Designing an antibody Fv against a mycobacterial secreted protein

The target is a secreted protein from Mycobacterium, and the sequence used here may be just one of its domains. The site is a set of strands and adjoining loops that mixes charged side chains with nonpolar ones.

Target sequence: MRVSLFLSDAAQADAQSGKVHALGLGWRQCQTPTPPFALVLFLDIDWDETNKQHQLKCQLLTADGDPVVVPGPHGPQRILFEAAAEAGRAPGAIHGTSVRMPLTLNIPAGIPLEPGIYEWRVEVEGYERATAVEAFIVAGGGHPPASCG

Starting antibody Fv: VH: DVQLQESGPSLVKPSQTLSLTCSVTGDSISEKAWSWIRKFPGNRLEYMGYVDYDGYLYYNPSLKSRISITRDTSKNQYYLDLNSVTTEDTATYYCANGKLEYWGQGTLVTVSA VL: DIVLTQSPATLSVTPGNSVSLSCRASQSVQNFLHWYQQKSHESPRLLIKYASTLMSGIPSRFRGRGRGTRFRLSINSVETEDFGMYFCQQSYTRPKTFGGGTKLEIK

Predicted structure:
Amino acid sequence: MRVSLFLSDAAQADAQSGKVHALGLGWRQCQTPTPPFALVLFLDIDWDETNKQHQLKCQLLTADGDPVVVPGPHGPQRILFEAAAEAGRAPGAIHGTSVRMPLTLNIPAGIPLEPGIYEWRVEVEGYERATAVEAFIVAGGGHPPASCG
Amino acid sequence: DVQLQESGPSLVKPSQTLSLTCSVTGDSISEKAWSWIRKFPGNRLEYMGYVDYDGYLYYNPSLKSRISITRDTSKNQYYLDLNSVTTEDTATYYCANGKLEYWGQGTLVTVSA
Amino acid sequence: DIVLTQSPATLSVTPGNSVSLSCRASQSVQNFLHWYQQKSHESPRLLIKYASTLMSGIPSRFRGRGRGTRFRLSINSVETEDFGMYFCQQSYTRPKTFGGGTKLEIK
């Protein structure tokens, strides 16, 4: 099991083609509060891992390893998303080859972040080496609102 | 207020494992990341690694596979193991939070035959 | 790894005078550069984060400036409690690295 993670301004996975349509892929610096943006994930699922449900956790951390905590209706809350993913084998699939499953996660605007370095981390339960991180910077000062670059 | 305190032996023989404990009060170690840093004779500081709030690890590549950081959330403690030490590992060892804002007092560990 | 070079290695000053300490990074760290003070038999104390943000409880005579590869820590009207070691530290890339330090001592 392998996972890849990318940051984009917007993205949508196309279930029929198995591809991702993404705008503004690859940004590494962002304003605060954050604009809307999207995470693009690829799970490379090995042959013996198909036809099983896999649990994913995607979370926002500081580069120091602390959770990002924001105000919420029930007090401070973390920025964390959980999902389940399962891939079958397509007709005509070559025995022993991996299956790539695309996933997108659209994040609404408005995450208030102090200046610093942050990372999104995705992990697959039961697969310690199936992790990916993607870092970005929030700089202090008056930057143009509503963009990442 | 967050307080950190290192404990462990002050003398370790070459080739042995250096083992230290950091006791944390005033915060739960399961809520934040926690680091180890060392200061060599001659005032050179080296960041060693951290355990994050979720138990994931980062190790400085300079320490390769010699370093292990673990934690016991029920005791509110985290630990440093450094394997196969040499006299070059003689240093003052500090525990600190992830942002390096709160530091322990430091403990001098001498590696000597 | 990012190398931080501090100069001078030692700075002798009479209390009441002002000083400036230098830190140079081997590559840009943007403003992810922090300053620590360590007095004899004490732990490092964070003075300034993100190049210029003074930590709560640190006297206003301390000031940080810089961005990219060149940073300075200034102390206006040095007081006797200011003598000790000063370290810069970057958090732009892993591993975090420290400068070799500047010793501030009484002239």
């Amino acid at each position: 099991m392998r996972v890849s993670l990318f940051l984009s301004d917007a993205a949508q996975a196309d279930a029929q083609s198995g591809k991702v349509h993404a705008l503004g892929l690859g940004w590494r610096q962002c304003q605060t509060p954050t604009p809307p943006f999207a995470l693009v994930l690829f799970l490379d699922i090995d042959w013996d891992e198909t036809n099983k449900q896999h649990q994913l956790k995607c979370q926002l951390l500081t580069a120091d390893g602390d959770p990002v905590v924001v105000p919420g209706p029930h007090g401070p809350q973390r920025i964390l998303f959980e999902a389940a993913a399962e891939a079958g084998r397509a007709p005509g699939a070559i025995h022993g080859t991996s299956v790539r499953m695309p996933l997108t996660l659209n994040i609404p605007a408005g995450i208030p972040l102090e200046p610093g370095i942050y990372e999104w981390r995705v992990e697959v339960e039961g697969y310690e080496r199936a992790t990916a991180v993607e870092a970005f910077i929030v700089a202090g000062g008056g930057h143009p609102p509503a963009s990442c670059g | 207020d967050v307080q950190l305190q290192e404990s462990g032996p002050s003398l370790v023989k070459p080739s042995q494992t250096l083992s230290l404990t950091c006791s944390v009060t005033g915060d739960s170690i399961s809520e934040k990341a926690w680091s180890w840093i060392r200061k060599f004779p001659g005032n050179r500081l080296e960041y060693m690694g951290y355990v994050d709030y979720d138990g994931y690890l980062y190790y400085n590549p300079s320490l390769k596979s010699r370093i292990s950081i673990t934690r016991d959330t029920s005791k509110n403690q985290y630990y440093l193991d450094l394997n196969s030490v040499t006299t070059e590992d003689t240093a003052t060892y500090y525990c600190a939070n992830g942002k390096l804002e709160y530091w322990g007092q430091g403990t001098l560990v001498t590696v000597s035959a | 790894d990012i190398v931080l070079t501090q100069s001078p290695a030692t700075l002798s000053v009479t209390p009441g005078n002002s000083v400036s300490l230098s830190c140079r990074a081997s590559q840009s760290v943007q403003n992810f550069l922090h300053w620590y003070q360590q007095k004899s038999h004490e732990s490092p104390r964070l003075l300034i984060k993100y190049a210029s943000t003074l930590m709560s409880g640190i006297p206003s005579r301390f000031r940080g400036r810089g961005r990219g590869t060149r940073f300075r820590l200034s102390i206006n009207s040095v007081e006797t409690e200011d003598f000790g070691m000063y370290f810069c530290q970057q958090s732009y890339t892993r591993p975090k690295t420290f400068g070799g330090g500047t010793k501030l001592e009484i002239k």

All structures and outcomes below come from computation, and none has been measured in an experiment. Binder residues are marked VH (heavy chain) or VL (light chain), while unmarked residues belong to the target. Numbering runs sequentially along each chain and follows no antibody scheme. Each step modifies the current lead, the best design so far, and is judged against it.

1. What happens with VH Ser30→Glu in CDR-H1 and VH Asp54→Tyr in CDR-H2? The serine only grazes Arg78, while the aspartate forms a salt bridge with Lys57, hydrogen-bonds to Gln59 and lies near the like-charged Glu123. The pair is predicted to be damaging, so the starting design remains the current lead. The variant has no reliable placement on the target. Trading a small acid for a bulky ring may cost more in lost attraction than it saves in repulsion, though either replacement could be responsible.

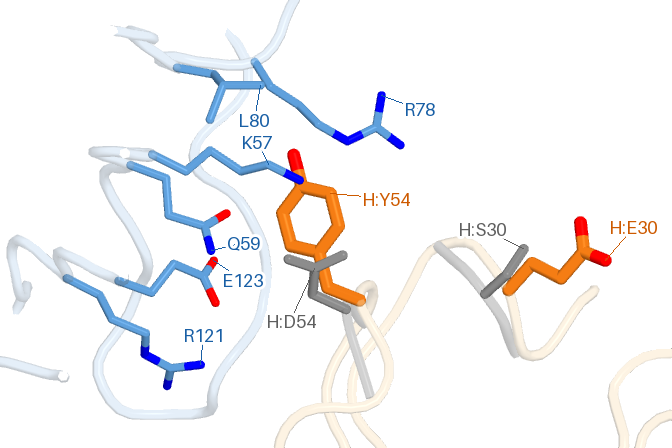
VH Asp54→Tyr and VH Ser30→Glu, with old side chains gray, new ones orange, and target residues including Lys57, Gln59 and Arg78 blue. Only one of the repeated predictions is pictured each time, with dashes for its possible hydrogen bonds; only those that persist from model to model count as bonds in the text.

2. VH Tyr53 in CDR-H2 hydrogen-bonds to Gln59 and rests against Gln59, Leu61, Pro67 and Arg78, and VL Lys96 in CDR-L3 forms a salt bridge with Asp64. How do VH Tyr53→Phe and VL Lys96→His fare? Together they are predicted to be damaging, and both are dropped. The new contacts are uncertain. Phenylalanine lacks the hydroxyl and histidine is mostly uncharged at neutral pH, so each plausibly gives up a polar interaction.

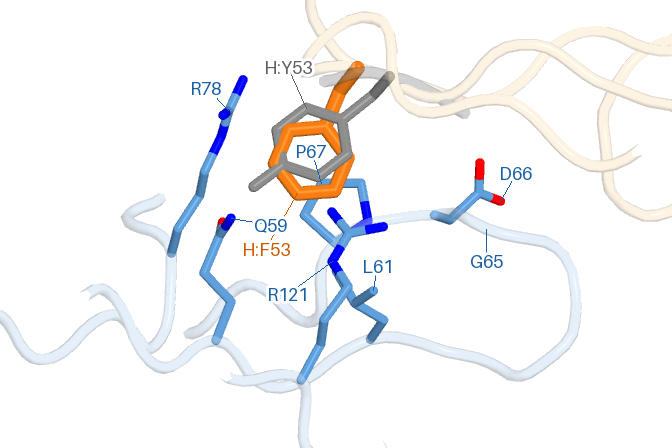
VH Tyr53→Phe beside target Gln59, Leu61, Pro67 and Arg78.

3. What does VH Ala33→His do in CDR-H1, where the alanine sits against Gly65 and makes a backbone hydrogen bond to Asp66? This single replacement is predicted to be damaging and is discarded. No dependable binding arrangement emerges. A backbone bond requires close approach, so the likely trouble is that a ring cannot fit where a methyl group does.

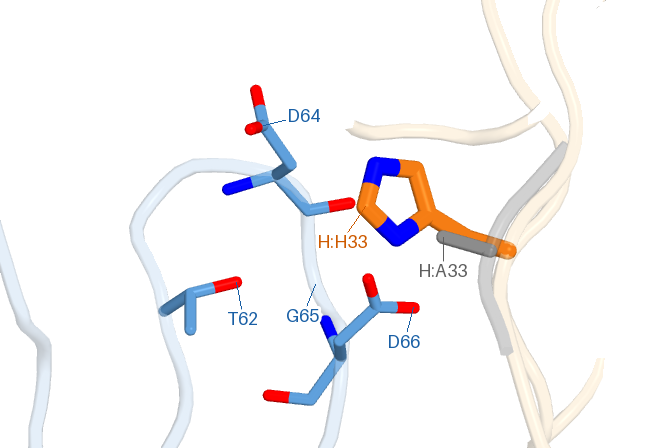
VH Ala33→His near target Asp64, Gly65 and Asp66.

4. VL Tyr50 in CDR-L2 lies against Pro115 and Gly116 and hydrogen-bonds to the Pro115 backbone. What follows from VL Tyr50→Arg? It is predicted to be strongly advantageous, and the variant becomes the current lead. The arginine rests on Pro115, and across the interface VH Asp54 gains a salt bridge with Arg121. A long, positive side chain may suit a loop that carries Glu114, but no salt bridge to that residue appears here, and the local contacts do not explain so large a gain.

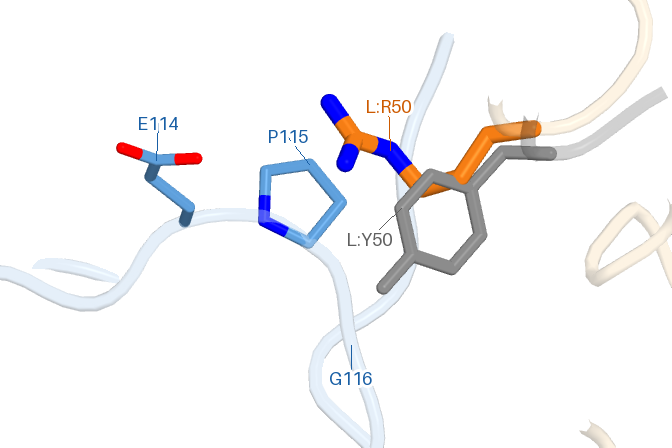
VL Tyr50→Arg alongside target Glu114, Pro115 and Gly116.

5. How does the design respond to VH Tyr50→Ile in CDR-H2 with VH Gly98→Thr in CDR-H3? The tyrosine covers Asp64 and Gly65, and the glycine just brushes Asp64. The prediction is that the combination is severely damaging, so the current lead stands. The variant cannot be positioned with confidence. Losing the flat ring may remove support for the target loop, or threonine may crowd a space that suits glycine; this step cannot separate the two.

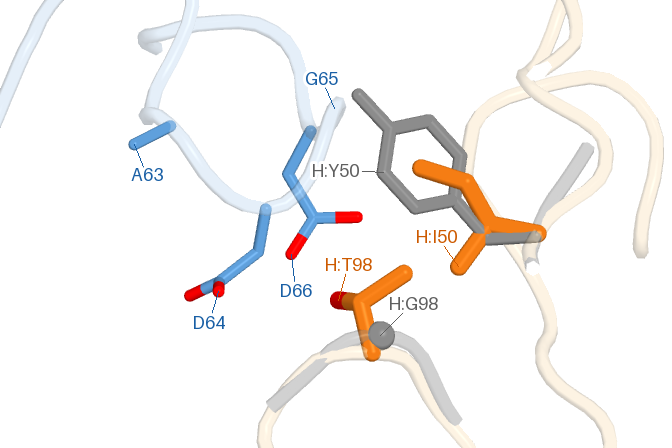
VH Tyr50→Ile and VH Gly98→Thr, laid onto the earlier design's pose, with target Ala63, Asp64, Gly65 and Asp66.

6. VL Phe32 in CDR-L1 nestles against Gly116, Ile117 and Ile137. What comes of VL Phe32→Trp together with VH Gly98→Ile, at the glycine that skims Asp64? This step is predicted to be highly damaging, and neither replacement is kept. With no trustworthy model of the complex, crowding is only an inference, but both replacements add bulk close to the target. Isoleucine also restricts backbone shapes that glycine allows.

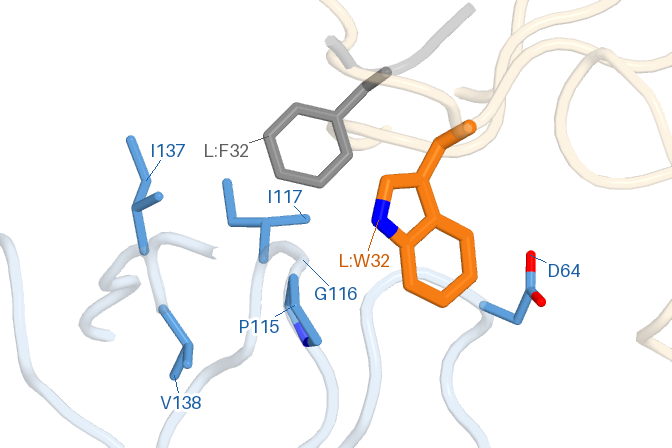
VL Phe32→Trp facing target Gly116, Ile117 and Ile137.

7. What if VL Phe32→Tyr adds a hydroxyl to the ring on Gly116, Ile117 and Ile137, while VL Arg50→Lys changes the residue on Pro115? The result is predicted to be damaging, leaving the current lead in place. The tyrosine keeps Gly116 and Ile117 but loses Ile137, and the lysine hydrogen-bonds to the Pro115 backbone. VH Lys99 gains contact with Asp64, but VH Tyr53 loses a backbone bond with Gly65, VH Asp54 its bridge to Arg121, and VH Tyr56 its hydrogen bond to Glu123. Two conservative replacements may thus be enough to shift how the whole Fv sits.

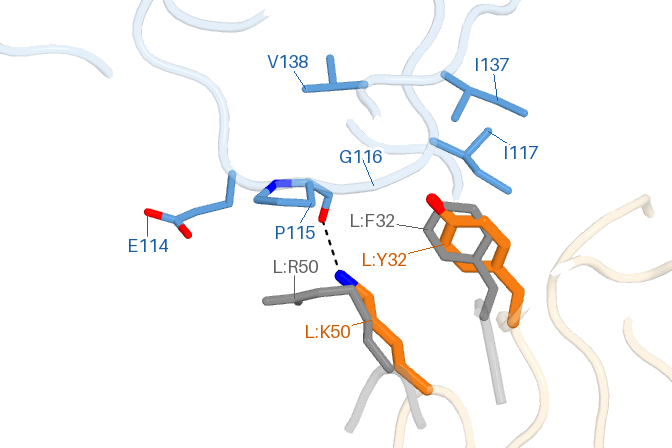
VL Phe32→Tyr and VL Arg50→Lys with target Pro115, Gly116, Ile117 and Ile137.

8. VH Asp54, still near Glu123, now pairs with Lys57 and Arg121 and hydrogen-bonds to Gln59. What is the effect of VH Asp54→Gln combined with VL Phe32→Tyr, over Gly116, Ile117 and Ile137? They are predicted to be severely damaging and are set aside. No convincing pose is found. Glutamine can hydrogen-bond but cannot form salt bridges, and a hydroxyl may sit poorly among isoleucines, so both could contribute.

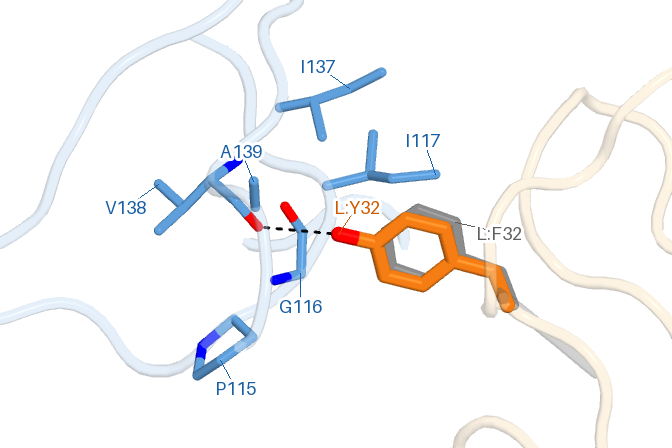
VL Phe32→Tyr near target Gly116, Ile117, Ile137 and Val138.

9. Where do VH Ala33→Lys and VL Arg94→Lys take the design? The alanine meets Gly65 and Asp66, and the arginine, in CDR-L3, hydrogen-bonds to the Ala63 backbone and forms a salt bridge with Glu119. The pair is predicted to be very damaging and is not carried forward. Its contacts cannot be read reliably. Lysine may be too large at VH 33, as histidine seems to be, while at VL 94 it keeps the charge but may fail to span both of arginine's partners.

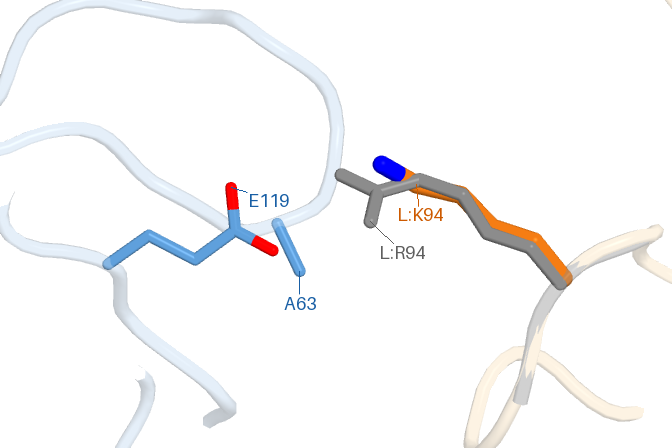
VL Arg94→Lys, laid onto the earlier design's pose, with target Ala63 and Glu119.

10. VH Tyr50 lies over Asp64 and Gly65, and VL Gln30 in CDR-L1 scarcely reaches Ile137. What results from VH Tyr50→His and VL Gln30→Met? The combination is predicted to be advantageous, and both join the current lead. The histidine only lightly touches Ala63 and Asp64, whereas the methionine settles against Ile137. VH Tyr56 gains contact with Thr131, although VH Asp54 loses its bridge to Lys57 and VH Asp52 comes near the like-charged Glu119. Better nonpolar cover of Ile137 is a plausible reason, but neither replacement is tested alone.

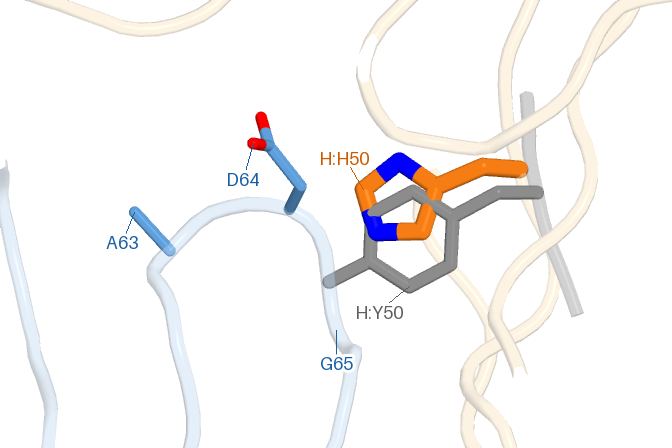
VH Tyr50→His next to target Ala63, Asp64 and Gly65.

11. How does VH Tyr56→Asn play out in CDR-H2, where the tyrosine leans on Arg121 and Thr131 and hydrogen-bonds to Glu123? It is predicted to be tolerated, with essentially no change, and the current lead retains tyrosine. Asparagine keeps the bond to Glu123 while giving up the packing, which suggests that the ring adds little here.

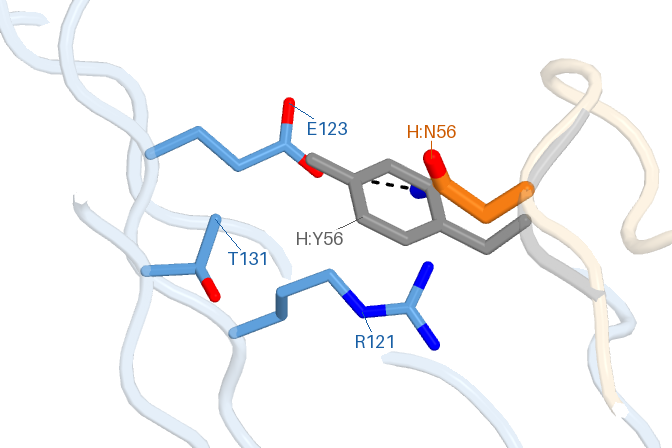
VH Tyr56→Asn among target Arg121, Glu123 and Thr131.

12. Neither VH Tyr58 in CDR-H2 nor VL Asn31 in CDR-L1 consistently touches the target. What do VH Tyr58→His and VL Asn31→Met bring? They are predicted to be advantageous, and this variant takes over as the current lead. The histidine likewise makes no lasting contact, but the methionine reaches Ala139. Meanwhile VH Tyr56 loses its hydrogen bond to Glu123. The gain may come from extending the nonpolar contact beyond Ile137, though an indirect effect of the histidine cannot be excluded.

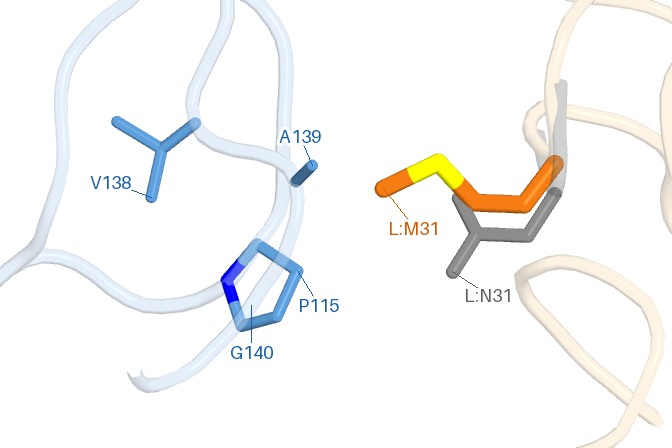
VL Asn31→Met with target Pro115, Val138, Ala139 and Gly140.

13. What happens when VL Phe32→Ile alone replaces the ring that spans Gly116, Ile117 and Ile137? The replacement is predicted to be damaging, so phenylalanine stays. Isoleucine holds Gly116 and Ile117 but loses Ile137. A new salt bridge from VL Arg50 to Glu114 and new contact between VL Tyr92 and Ile117 do not make up the difference. Tyrosine also loses Ile137 in step 7, suggesting that this position needs a side chain that fits the whole patch.

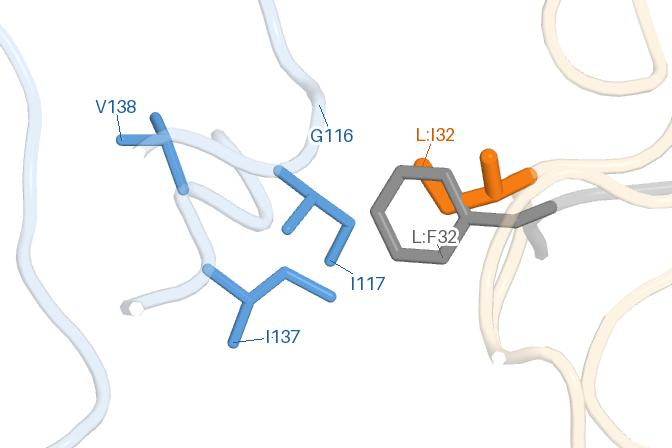
VL Phe32→Ile beside target Gly116, Ile117, Ile137 and Val138.

14. VL Tyr92 in CDR-L3 rests on Ile137. How does VL Tyr92→Leu compare? It is predicted to be tolerated, about level with the current lead, which is left as it is. Leucine contacts both Ile117 and Ile137. Nonpolar bulk appears sufficient here, with no evident need for a ring or a hydroxyl.

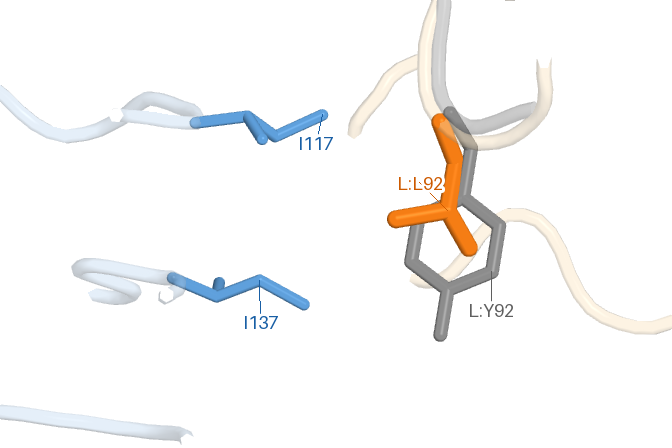
VL Tyr92→Leu with target Ile117 and Ile137.

15. What does reversing a charge with VL Lys49→Asp do, at a framework position in only glancing contact with Glu114? The reversal is predicted to be tolerated, making no clear difference, and is not adopted. The aspartate has no persistent target contact, and VL Arg50 loses its packing against Pro115. VL 49 is probably too peripheral for its charge to matter much.

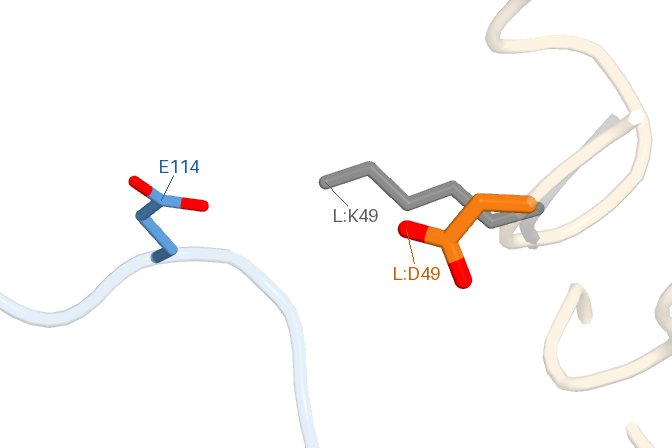
VL Lys49→Asp and target Glu114.

The best design overall is the one from step 12, carrying VH Tyr50→His, VH Tyr58→His, VL Gln30→Met, VL Asn31→Met and VL Tyr50→Arg. It is predicted to be far better than the start, and its interface is modelled with confidence.

Final design: VH: DVQLQESGPSLVKPSQTLSLTCSVTGDSISEKAWSWIRKFPGNRLEYMGHVDYDGYLHYNPSLKSRISITRDTSKNQYYLDLNSVTTEDTATYYCANGKLEYWGQGTLVTVSA VL: DIVLTQSPATLSVTPGNSVSLSCRASQSVMMFLHWYQQKSHESPRLLIKRASTLMSGIPSRFRGRGRGTRFRLSINSVETEDFGMYFCQQSYTRPKTFGGGTKLEIK

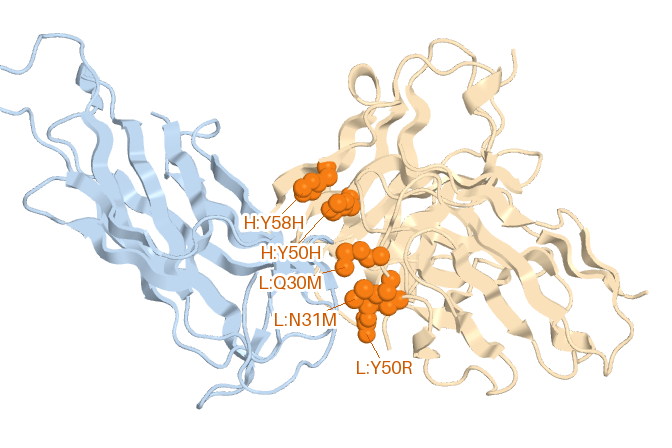
The whole final complex, with the target pale blue, the binder pale orange and the side chains that differ from the start as orange spheres.

On the light chain, the predictions favor arginine at VL 50, which in the final model both rests on Pro115 and hydrogen-bonds to its backbone. They also favor nonpolar cover of Ile117, Ile137 and Ala139: phenylalanine at VL 32, tyrosine or leucine at VL 92, and methionines at VL 30 and VL 31, though each methionine arrives with another replacement.

The rest of the modelled interface is largely polar. VL Arg94 pairs with Glu119, VL Lys96 with Asp64, VH Glu31 with Arg78, and VH Asp52 and VH Asp54 with Arg121. VH Tyr53 offers a ring and a hydroxyl around Gln59, VH Lys99 lies against Asp64, and the small VH Ala33 fits against Gly65. There is more freedom at VH 56 and VL 49.

The predictions argue most directly against bulk at VH 33 and against trading the VL 32 ring for isoleucine. Less certainly, since the evidence comes from paired replacements, they favor keeping glycine at VH 98, avoiding larger or more polar rings at VL 32, and preserving VH Tyr53, VH Asp54, VL Arg94 and VL Lys96.